Changing a nanobody against a Shewanella DUF2441 domain-containing protein

Target sequence: MATYFTVDRSGTLLPESIINLRIDYSKIHIYAIENLITTEELINRTHQLYPDGLSNFGVQYLHEHNLIVKDTQTRQSLNFAPHIPVLEGIFEQVRLNEFPERPSRMQSMFGWCTKPDAVVFKEAHGNVHNIFEVHSGNAFIADQNLLYLGASIMGTYEFARKYWSGDRSNNYKPEAVIPLPSDIGVVVI

Starting nanobody, numbered sequentially along the chain: EVQLVESGGGLVQPGGSLRLSCAASGFTFSNYEMSWVRQAPGKGLEWVSYIDREGSFTNYADSVKGRFTISRDNSKNTLYLQMNSLRAEDTASYYCAREDYSEGPSLVWGQGTLVTVSS

Backbone model:
């Protein structure tokens, strides 16, 4: 059992609670592709891939077209460029094929290994959000600087293999991949 | 600590050009992908352009493709946006943004620089 630190930028965490996988998508916004698949069929295929459910991160990356990030402080949203879903898709495929014992990012939350690192992140993102402890015994510590597109699909696969193997770049930036469900602790700032 | 300071905005006529600059400090600039984001008065944020760490891959919103060029000089910790063939709908505050994947997708951005395209 280890303690990690997460900056609650969405404002959704509750102290001393459990954050769970989501298994009911009827209350979330899902973009349907009308010419390819109905919303109901898309939801069913998602349940086939992830029968235990998804994290909020997983819902956003699997179902959002032009990913929308909503900031609870400003209430604004921003579409990311389509390269971000492609990166996550390649990384998940490499995990499924070569590192199936690693926790899926689609079923995880994320945290910092030290409180000072979380504080630096909080300060960079407006310095208004609470930092929570997150307790987990099965988190995977990965180098976030390996979350990167290569010059080609095979290059991206090599970044993914290094990431899932637990390798470190020269600019090591550890991030905990914390599979849900996990225990949310106290507010620490 | 992390600072992103945009400059180069101003008033320009339709069809004109501007070059925006963003000076970065407080972090290792070359380790981060960068974007430009804009906000028209009274509207939401719109992603404009993306550049990878080395500047080898770029991408653009459809509304600016062919007219805007993102670039970076890692030796100067500076991000650029060359804006050509400006239109009235390009009027916005333009923000330099560091992409951050920690705890999901997010941006760290500066205070912005205003571009007004008006005759």
């Amino acid at each position: 059992m280890a303690t990690y630190f997460t900056v609650d930028r969405s404002g959704t965490l509750l102290p001393e609670s459990i954050i769970n996988l989501r298994i009911d998508y009827s209350k979330i916004h899902i973009y349907a592709i009308e010419n390819l698949i109905t919303t109901e069929e898309l939801i069913n295929r998602t349940h086939q891939l992830y029968p235990d459910g998804l994290s909020n991160f997983g819902v956003q990356y699997l179902h959002e077209h032009n990913l929308i990030v909503k900031d609870t402080q400003t209430r604004q949203s921003l579409n990311f460029a389509p390269h971000i879903p492609v990166l996550e898709g390649i990384f998940e495929q490499v995990r499924l094929n070569e590192f199936p014992e690693r926790p899926s990012r689609m079923q995880s939350m994320f945290g910092w290994c030290t409180k000072p690192d979380a504080v630096v992140f909080k300060e960079a993102h407006g310095n208004v959000h609470n930092i929570f402890e997150v307790h987990s015994g099965n988190a995977f510590i990965a180098d976030q600087n390996l979350l990167y597109l290569g010059a080609s699909i095979m290059g991206t696969y090599e970044f993914a293999r290094k990431y899932w193997s637990g390798d470190r770049s020269n600019n090591y930036k550890p991030e905990a991949v914390i599979p849900l469900p996990s225990d949310i602790g106290v507010v620490v700032i | 600590e992390v600072q992103l300071v945009e400059s180069g905005g101003g008033l320009v006529q339709p069809g004109g050009s501007l070059r925006l600059s963003c000076a970065a400090s407080g972090f290792t600039f070359s380790n981060y992908e960068m974007s430009w984001v804009r906000q028209a008065p009274g509207k939401g944020l719109e992603w404009v352009s993306y550049i990878d760490r080395e500047g080898s891959f770029t991408n653009y919103a459809d509304s600016v493709k062919g007219r805007f060029t993102i670039s970076r000089d890692n030796s100067k910790n500076t991000l650029y946006l060359q804006m050509n063939s400006l239109r009235a709908e390009d009027t916005a505050s333009y923000y330099c943004a560091r992409e951050d994947y920690s705890e999901g997708p997010s941006l760290v951005w500066g205070q912005g620089t205003l571009v007004t395209v008006s005759s």

Every structure and binding outcome here comes from prediction, not measurement.

1. In the starting design, our first baseline, binder Asp100 in CDR3 rests against target Phe121 and His125. Is glutamate in place of Asp100 bad news for binding? No, predicted binding is about the same, and the baseline stays. Glu100 keeps both contacts and reaches target Lys173, but that salt bridge brings no clear benefit.

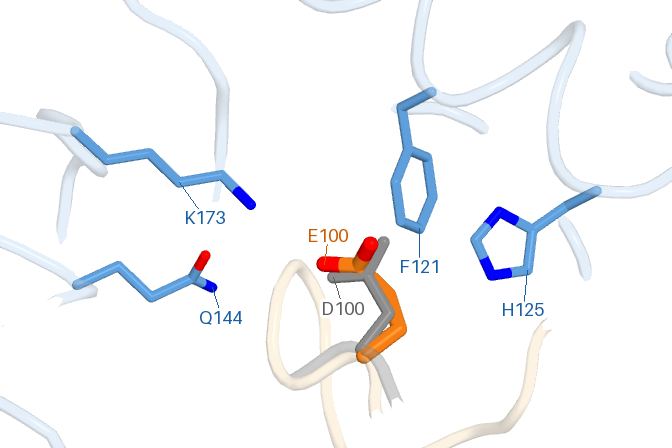
Glutamate in place of Asp100, with the old side chain gray, the new one orange, and target Phe121, His125, Gln144 and Lys173 blue. Each close-up shows one of several predicted models, with close polar atoms joined by dashes; only those that persist from model to model count as bonds in the text.

2. In CDR3, binder Ser102 touches target Trp112 and Phe121 and hydrogen-bonds to Gln144, while binder Gly104 grazes target Arg9, Phe57 and Phe110. Is binding lower or higher with lysine in place of Ser102 and leucine in place of Gly104? Far lower, by prediction. No reliable binding arrangement emerges; perhaps either larger side chain crowds the loop.

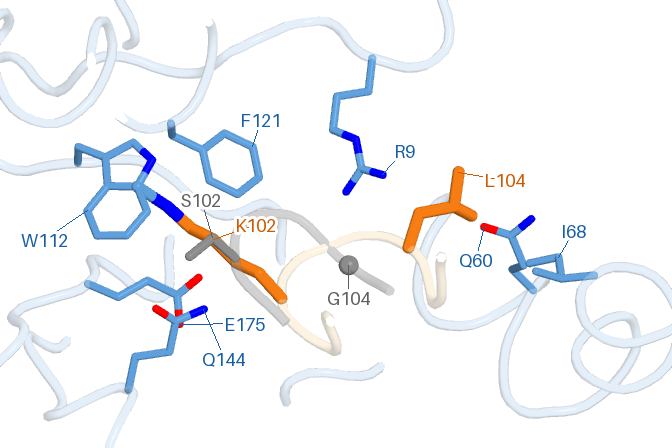
Lysine in place of Ser102 and leucine in place of Gly104, near target Arg9, Trp112 and Phe121.

3. Binder Asn31 in CDR1 hydrogen-bonds to target Asn171, and binder Ser102 to target Gln144. With histidine in place of Asn31 and glutamate in place of Ser102, does the nanobody bind more tightly or more loosely? Much more loosely, the prediction says. The complex is too uncertain to show which change is responsible.

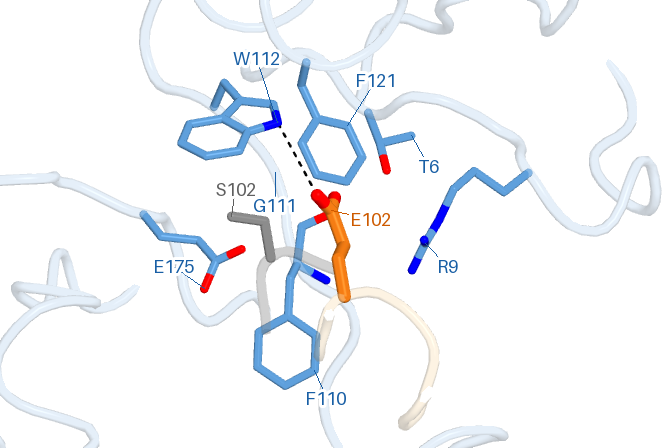
Glutamate in place of Ser102, near target Trp112, Phe121 and Glu175.

4. Binder Arg53 in CDR2 hydrogen-bonds to the backbone of target Asn145 and lies against target Tyr148, also bonding to it through its own backbone. Does aspartate in place of Arg53 spell trouble? Yes, predicted binding suffers badly, and the nanobody finds no convincing placement. Short, negative aspartate probably cannot replace arginine's reach or hydrogen-bond donors.

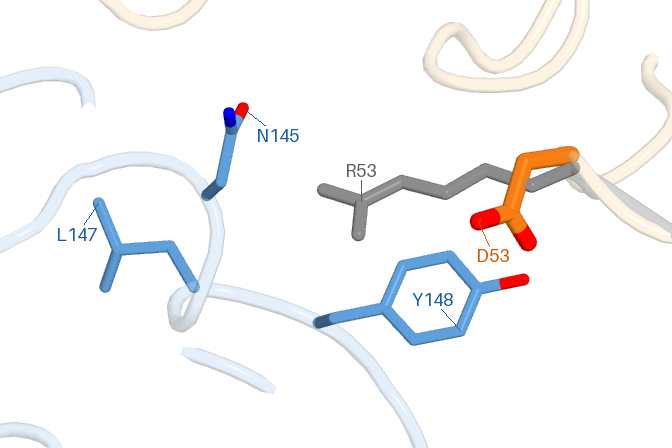
Aspartate in place of Arg53, overlaid on the baseline's pose, with target Asn145, Leu147 and Tyr148.

5. Binder Glu54, also in CDR2, hydrogen-bonds to target Tyr148. Does binding fall or rise with aspartate in place of Glu54? It is predicted to fall, and the docking becomes uncertain. The charge is unchanged, so the shorter side chain may simply miss the tyrosine.

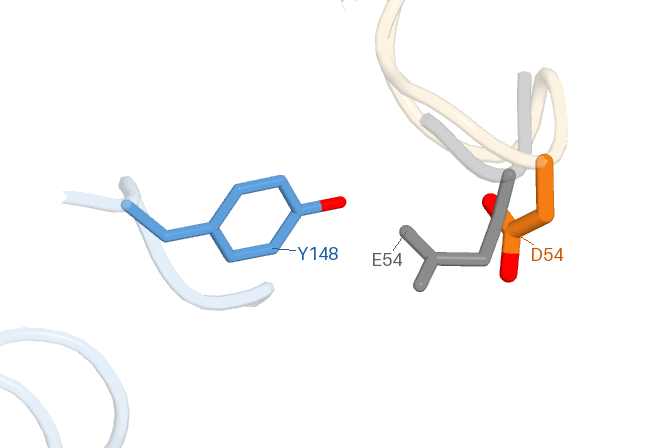
Aspartate in place of Glu54, with target Tyr148.

6. Binder Glu103 in CDR3 nestles against target Phe110 and Phe121 and hydrogen-bonds to Thr6, Val7 and Trp112, its backbone bonding to Arg9 and Glu175. Binder Asp100 touches target Phe121 and His125. Is binding tighter or looser with glutamate in place of Asp100 and glutamine in place of Glu103? Tighter, as modelled, and both changes enter the baseline. Gln103 keeps the old contacts, Glu100 pairs with target Lys173, and binder Tyr101 gains a backbone bond to target Gln144. Since Glu100 alone makes little difference, glutamine is the likely cause: a neutral amide should suit a partly aromatic pocket beside acidic Glu175.

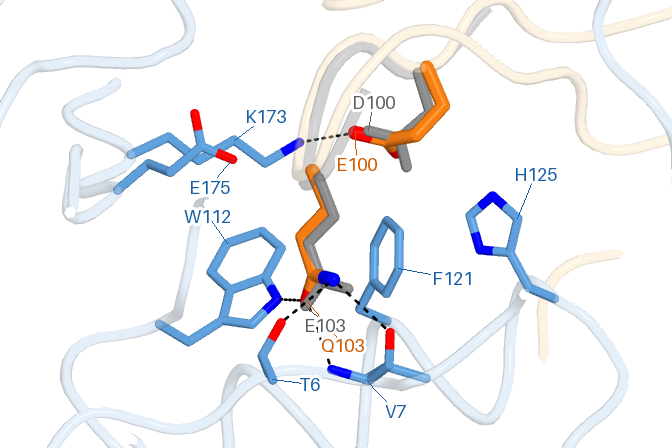
Glutamate in place of Asp100 and glutamine in place of Glu103, with target Thr6, Trp112, Lys173 and Glu175.

7. Binder Glu54 hydrogen-bonds to target Tyr148, and binder Glu99 in CDR3 to target His83. Are tryptophan in place of Glu54 and tyrosine in place of Glu99 bad news? Yes, computed binding drops sharply, leaving no dependable complex. Either bulky ring could disrupt a polar contact.

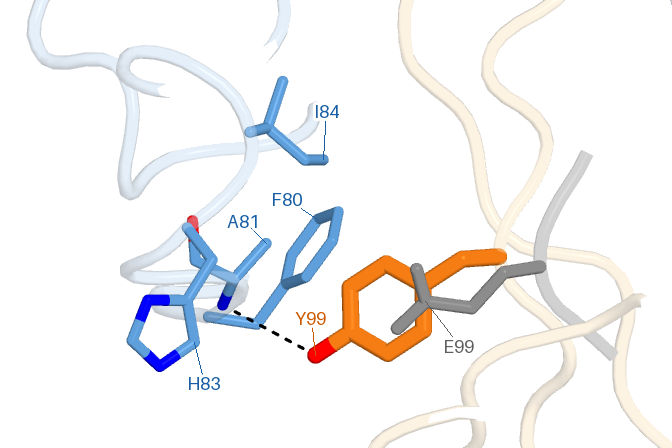
Tyrosine in place of Glu99, near target Phe80, His83 and Ile84.

8. Binder Ser102 now touches target Trp112 and Phe121 and hydrogen-bonds to Lys173. Is binding lower or higher with glycine in place of Ser102? Higher, by prediction, so Gly102 joins the baseline. It takes over the backbone bond to target Gln144 from binder Tyr101. Binder Gln103 settles against target Trp112, and binder Tyr32 bonds to target Lys173. Losing the side chain may let the loop seat more closely.

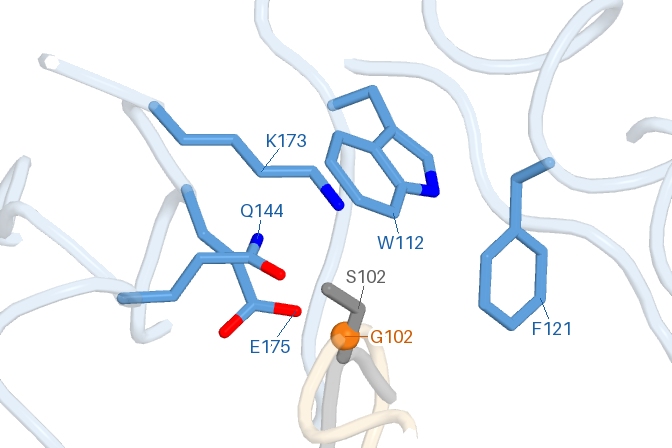
Glycine in place of Ser102, with target Trp112, Phe121, Gln144 and Lys173.

9. Binder Glu54 now only brushes target Tyr148, while binder Gln103 fills the pocket by target Trp112. With aspartate in place of Glu54 and glutamate in place of Gln103, is the hold tighter or looser? Far looser in the prediction, with no trustworthy arrangement. Both may contribute, since earlier variants disfavor Asp54 and suggest that the pocket prefers glutamine.

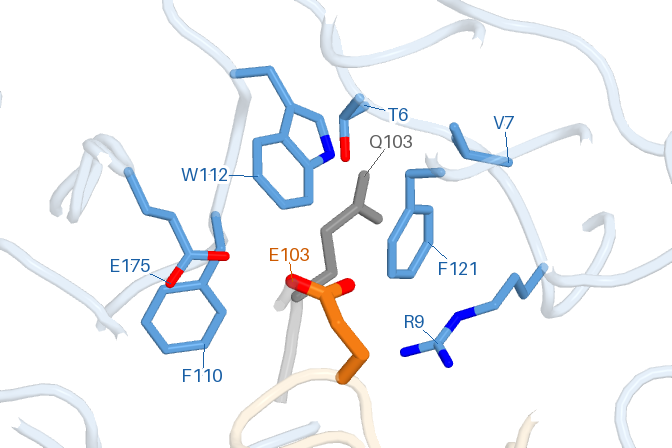
Glutamate in place of Gln103, overlaid on the baseline's pose, with target Thr6, Trp112 and Glu175.

10. Binder Ser106 in CDR3 hydrogen-bonds to target Arg9 and His125. Does leucine in place of Ser106 hurt binding? Yes, the predicted loss is large. Leucine touches both residues but bonds to neither. Binder Gly102 also loses target Gln144, and binder Gln103 loses target Thr6, suggesting that the nonpolar bulk shifts the loop.

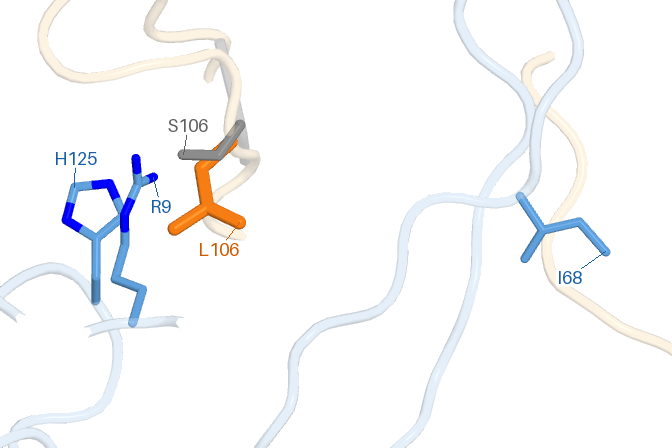
Leucine in place of Ser106, with target Arg9, Ile68 and His125.

11. Binder Glu54 skims target Tyr148, and the backbone of binder Gly102 bonds to target Gln144. Does binding go down or up with aspartate in place of Glu54 and glutamate in place of Gly102? Far down, as computed. Asp54 makes no lasting contact. Glu102 presses against target Trp112, Phe121 and Gln144 and forms a salt bridge with Lys173, which binder Glu100 loses. Binder Asn31 and Tyr101 lose contacts with target Asn171 and Ile84, respectively. Crowding at 102 is plausible, though Asp54 may share the blame.

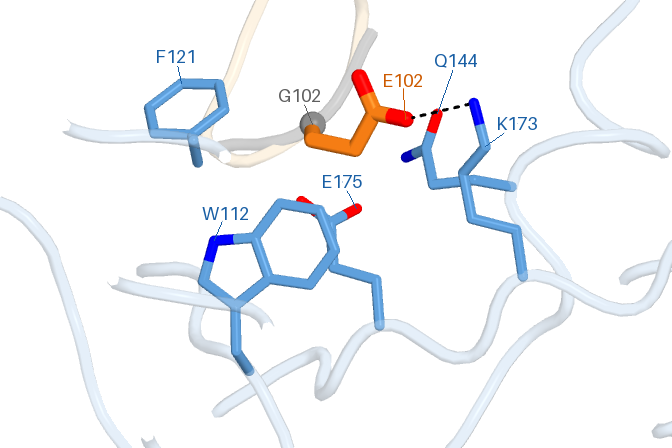
Glutamate in place of Gly102, with target Trp112, Phe121, Gln144 and Lys173.

12. Binder Arg53 holds target Asn145 and Tyr148, while binder Gln103 bonds to target Thr6, Val7 and Trp112. Does a variant with proline in place of Arg53 and methionine in place of Gln103 bind more tightly or more loosely? Much more loosely, by prediction, and its placement is unresolved. Proline lacks a backbone NH and methionine lacks glutamine's amide, so either could cost hydrogen bonds.

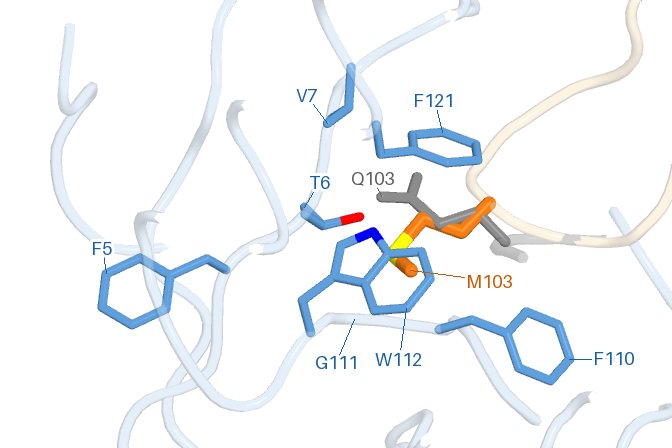
Methionine in place of Gln103, near target Thr6, Phe110, Trp112 and Phe121.

13. Binder Leu107 in CDR3 leans on target Leu78. Is isoleucine in place of Leu107 bad news? No, predicted binding is essentially unchanged, and the baseline keeps leucine. Isoleucine preserves the hydrophobic contact, which may be enough, although binder Tyr32 and Glu99 lose their hydrogen bonds to target Lys173 and His83.

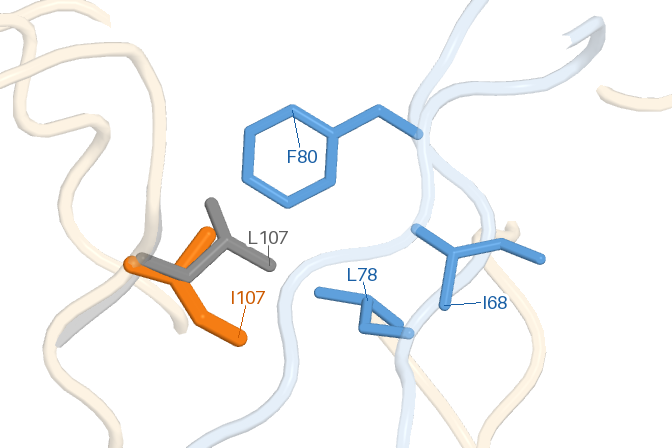
Isoleucine in place of Leu107, with target Ile68, Leu78 and Phe80.

14. Binder Glu33 in CDR1 lies against target Tyr148, and binder Pro105 in CDR3 against target Phe57, Tyr61 and Ile84. Is binding lower or higher with proline in place of Glu33 and leucine in place of Pro105? Higher, as modelled, and both are carried forward. Pro33 still meets Tyr148. Leu105 contacts target Leu67, Phe80 and Ile84, and its backbone bonds to Arg9 and Tyr61. Binder Ser106 gains target Phe121, while binder Glu100 and Gly102 lose target His125 and Gln144, respectively. Leucine's hydrophobic reach and free backbone NH could explain the gain, but neither change is tested alone.

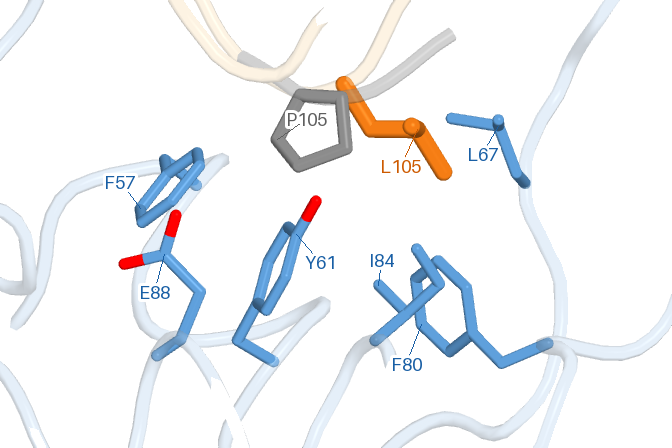
Leucine in place of Pro105, with target Tyr61, Leu67, Phe80 and Ile84.

15. In CDR2, binder Tyr50 rests on target His83, and binder Glu54 again bonds to target Tyr148. Is binding tighter or looser with threonine in place of Tyr50 and tryptophan in place of Glu54? Far looser, the prediction says. Thr50 scarcely reaches target Ala81 and His83, and Trp54 finds no stable partner. Binder Arg53 loses its bonds to target Asn145 and Tyr148, suggesting that CDR2 slips.

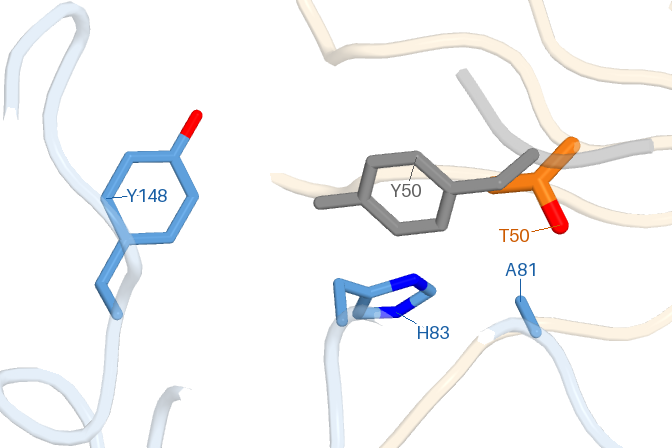
Threonine in place of Tyr50, with target Ala81, His83 and Tyr148.

16. Binder Glu99 bonds to target His83, and binder Leu105 sits among target Leu67, Phe80 and Ile84. Do arginine in place of Glu99 and phenylalanine in place of Leu105 harm binding? Yes, predicted binding suffers greatly, and no credible complex appears. The reversed charge, the larger ring or both could be responsible.

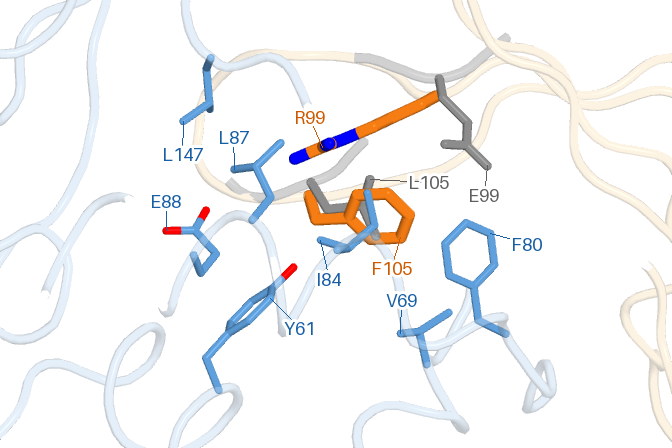
Arginine in place of Glu99 and phenylalanine in place of Leu105, near target Tyr61, Phe80 and Ile84.

The best design is variant 14, which carries Pro33, Glu100, Gly102, Gln103 and Leu105. It is predicted to bind far better than the starting nanobody, with a confidently modelled interface.

Final sequence: EVQLVESGGGLVQPGGSLRLSCAASGFTFSNYPMSWVRQAPGKGLEWVSYIDREGSFTNYADSVKGRFTISRDNSKNTLYLQMNSLRAEDTASYYCAREEYGQGLSLVWGQGTLVTVSS

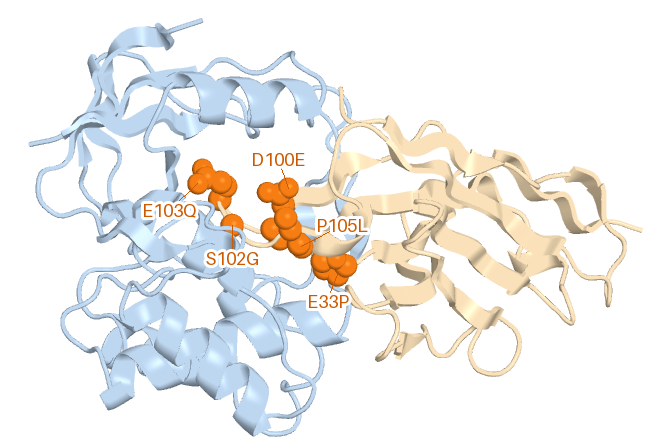
The final complex, with the target pale blue, the binder pale orange and the side chains that differ from the start as orange spheres.

The predictions favor a binder whose CDR3 fits closely against this target. They prefer neutral, hydrogen-bonding glutamine at binder position 103, among target Phe110, Trp112 and Phe121, with glycine beside it at 102 and small, polar serine at 106. Leucine at 105, favored together with proline at 33, covers target Leu67, Phe80 and Ile84. Binder position 100 accepts either acidic residue, and 107 accepts leucine or isoleucine.

Around that core, the predictions favor keeping binder Arg53 and Glu54 against target Tyr148. Binder Tyr50 and Glu99 at target His83 also seem worth keeping, though they are changed only alongside other positions. Hydrophobic framework residues Val37, Leu45 and Trp47 add contact around target Leu78 and Ala81.

The clearest things to avoid in the binder are aspartate at 53 or 54 and leucine at 106. Paired changes also cast doubt on long, charged side chains at 102 and added bulk at 54, 99 or 104.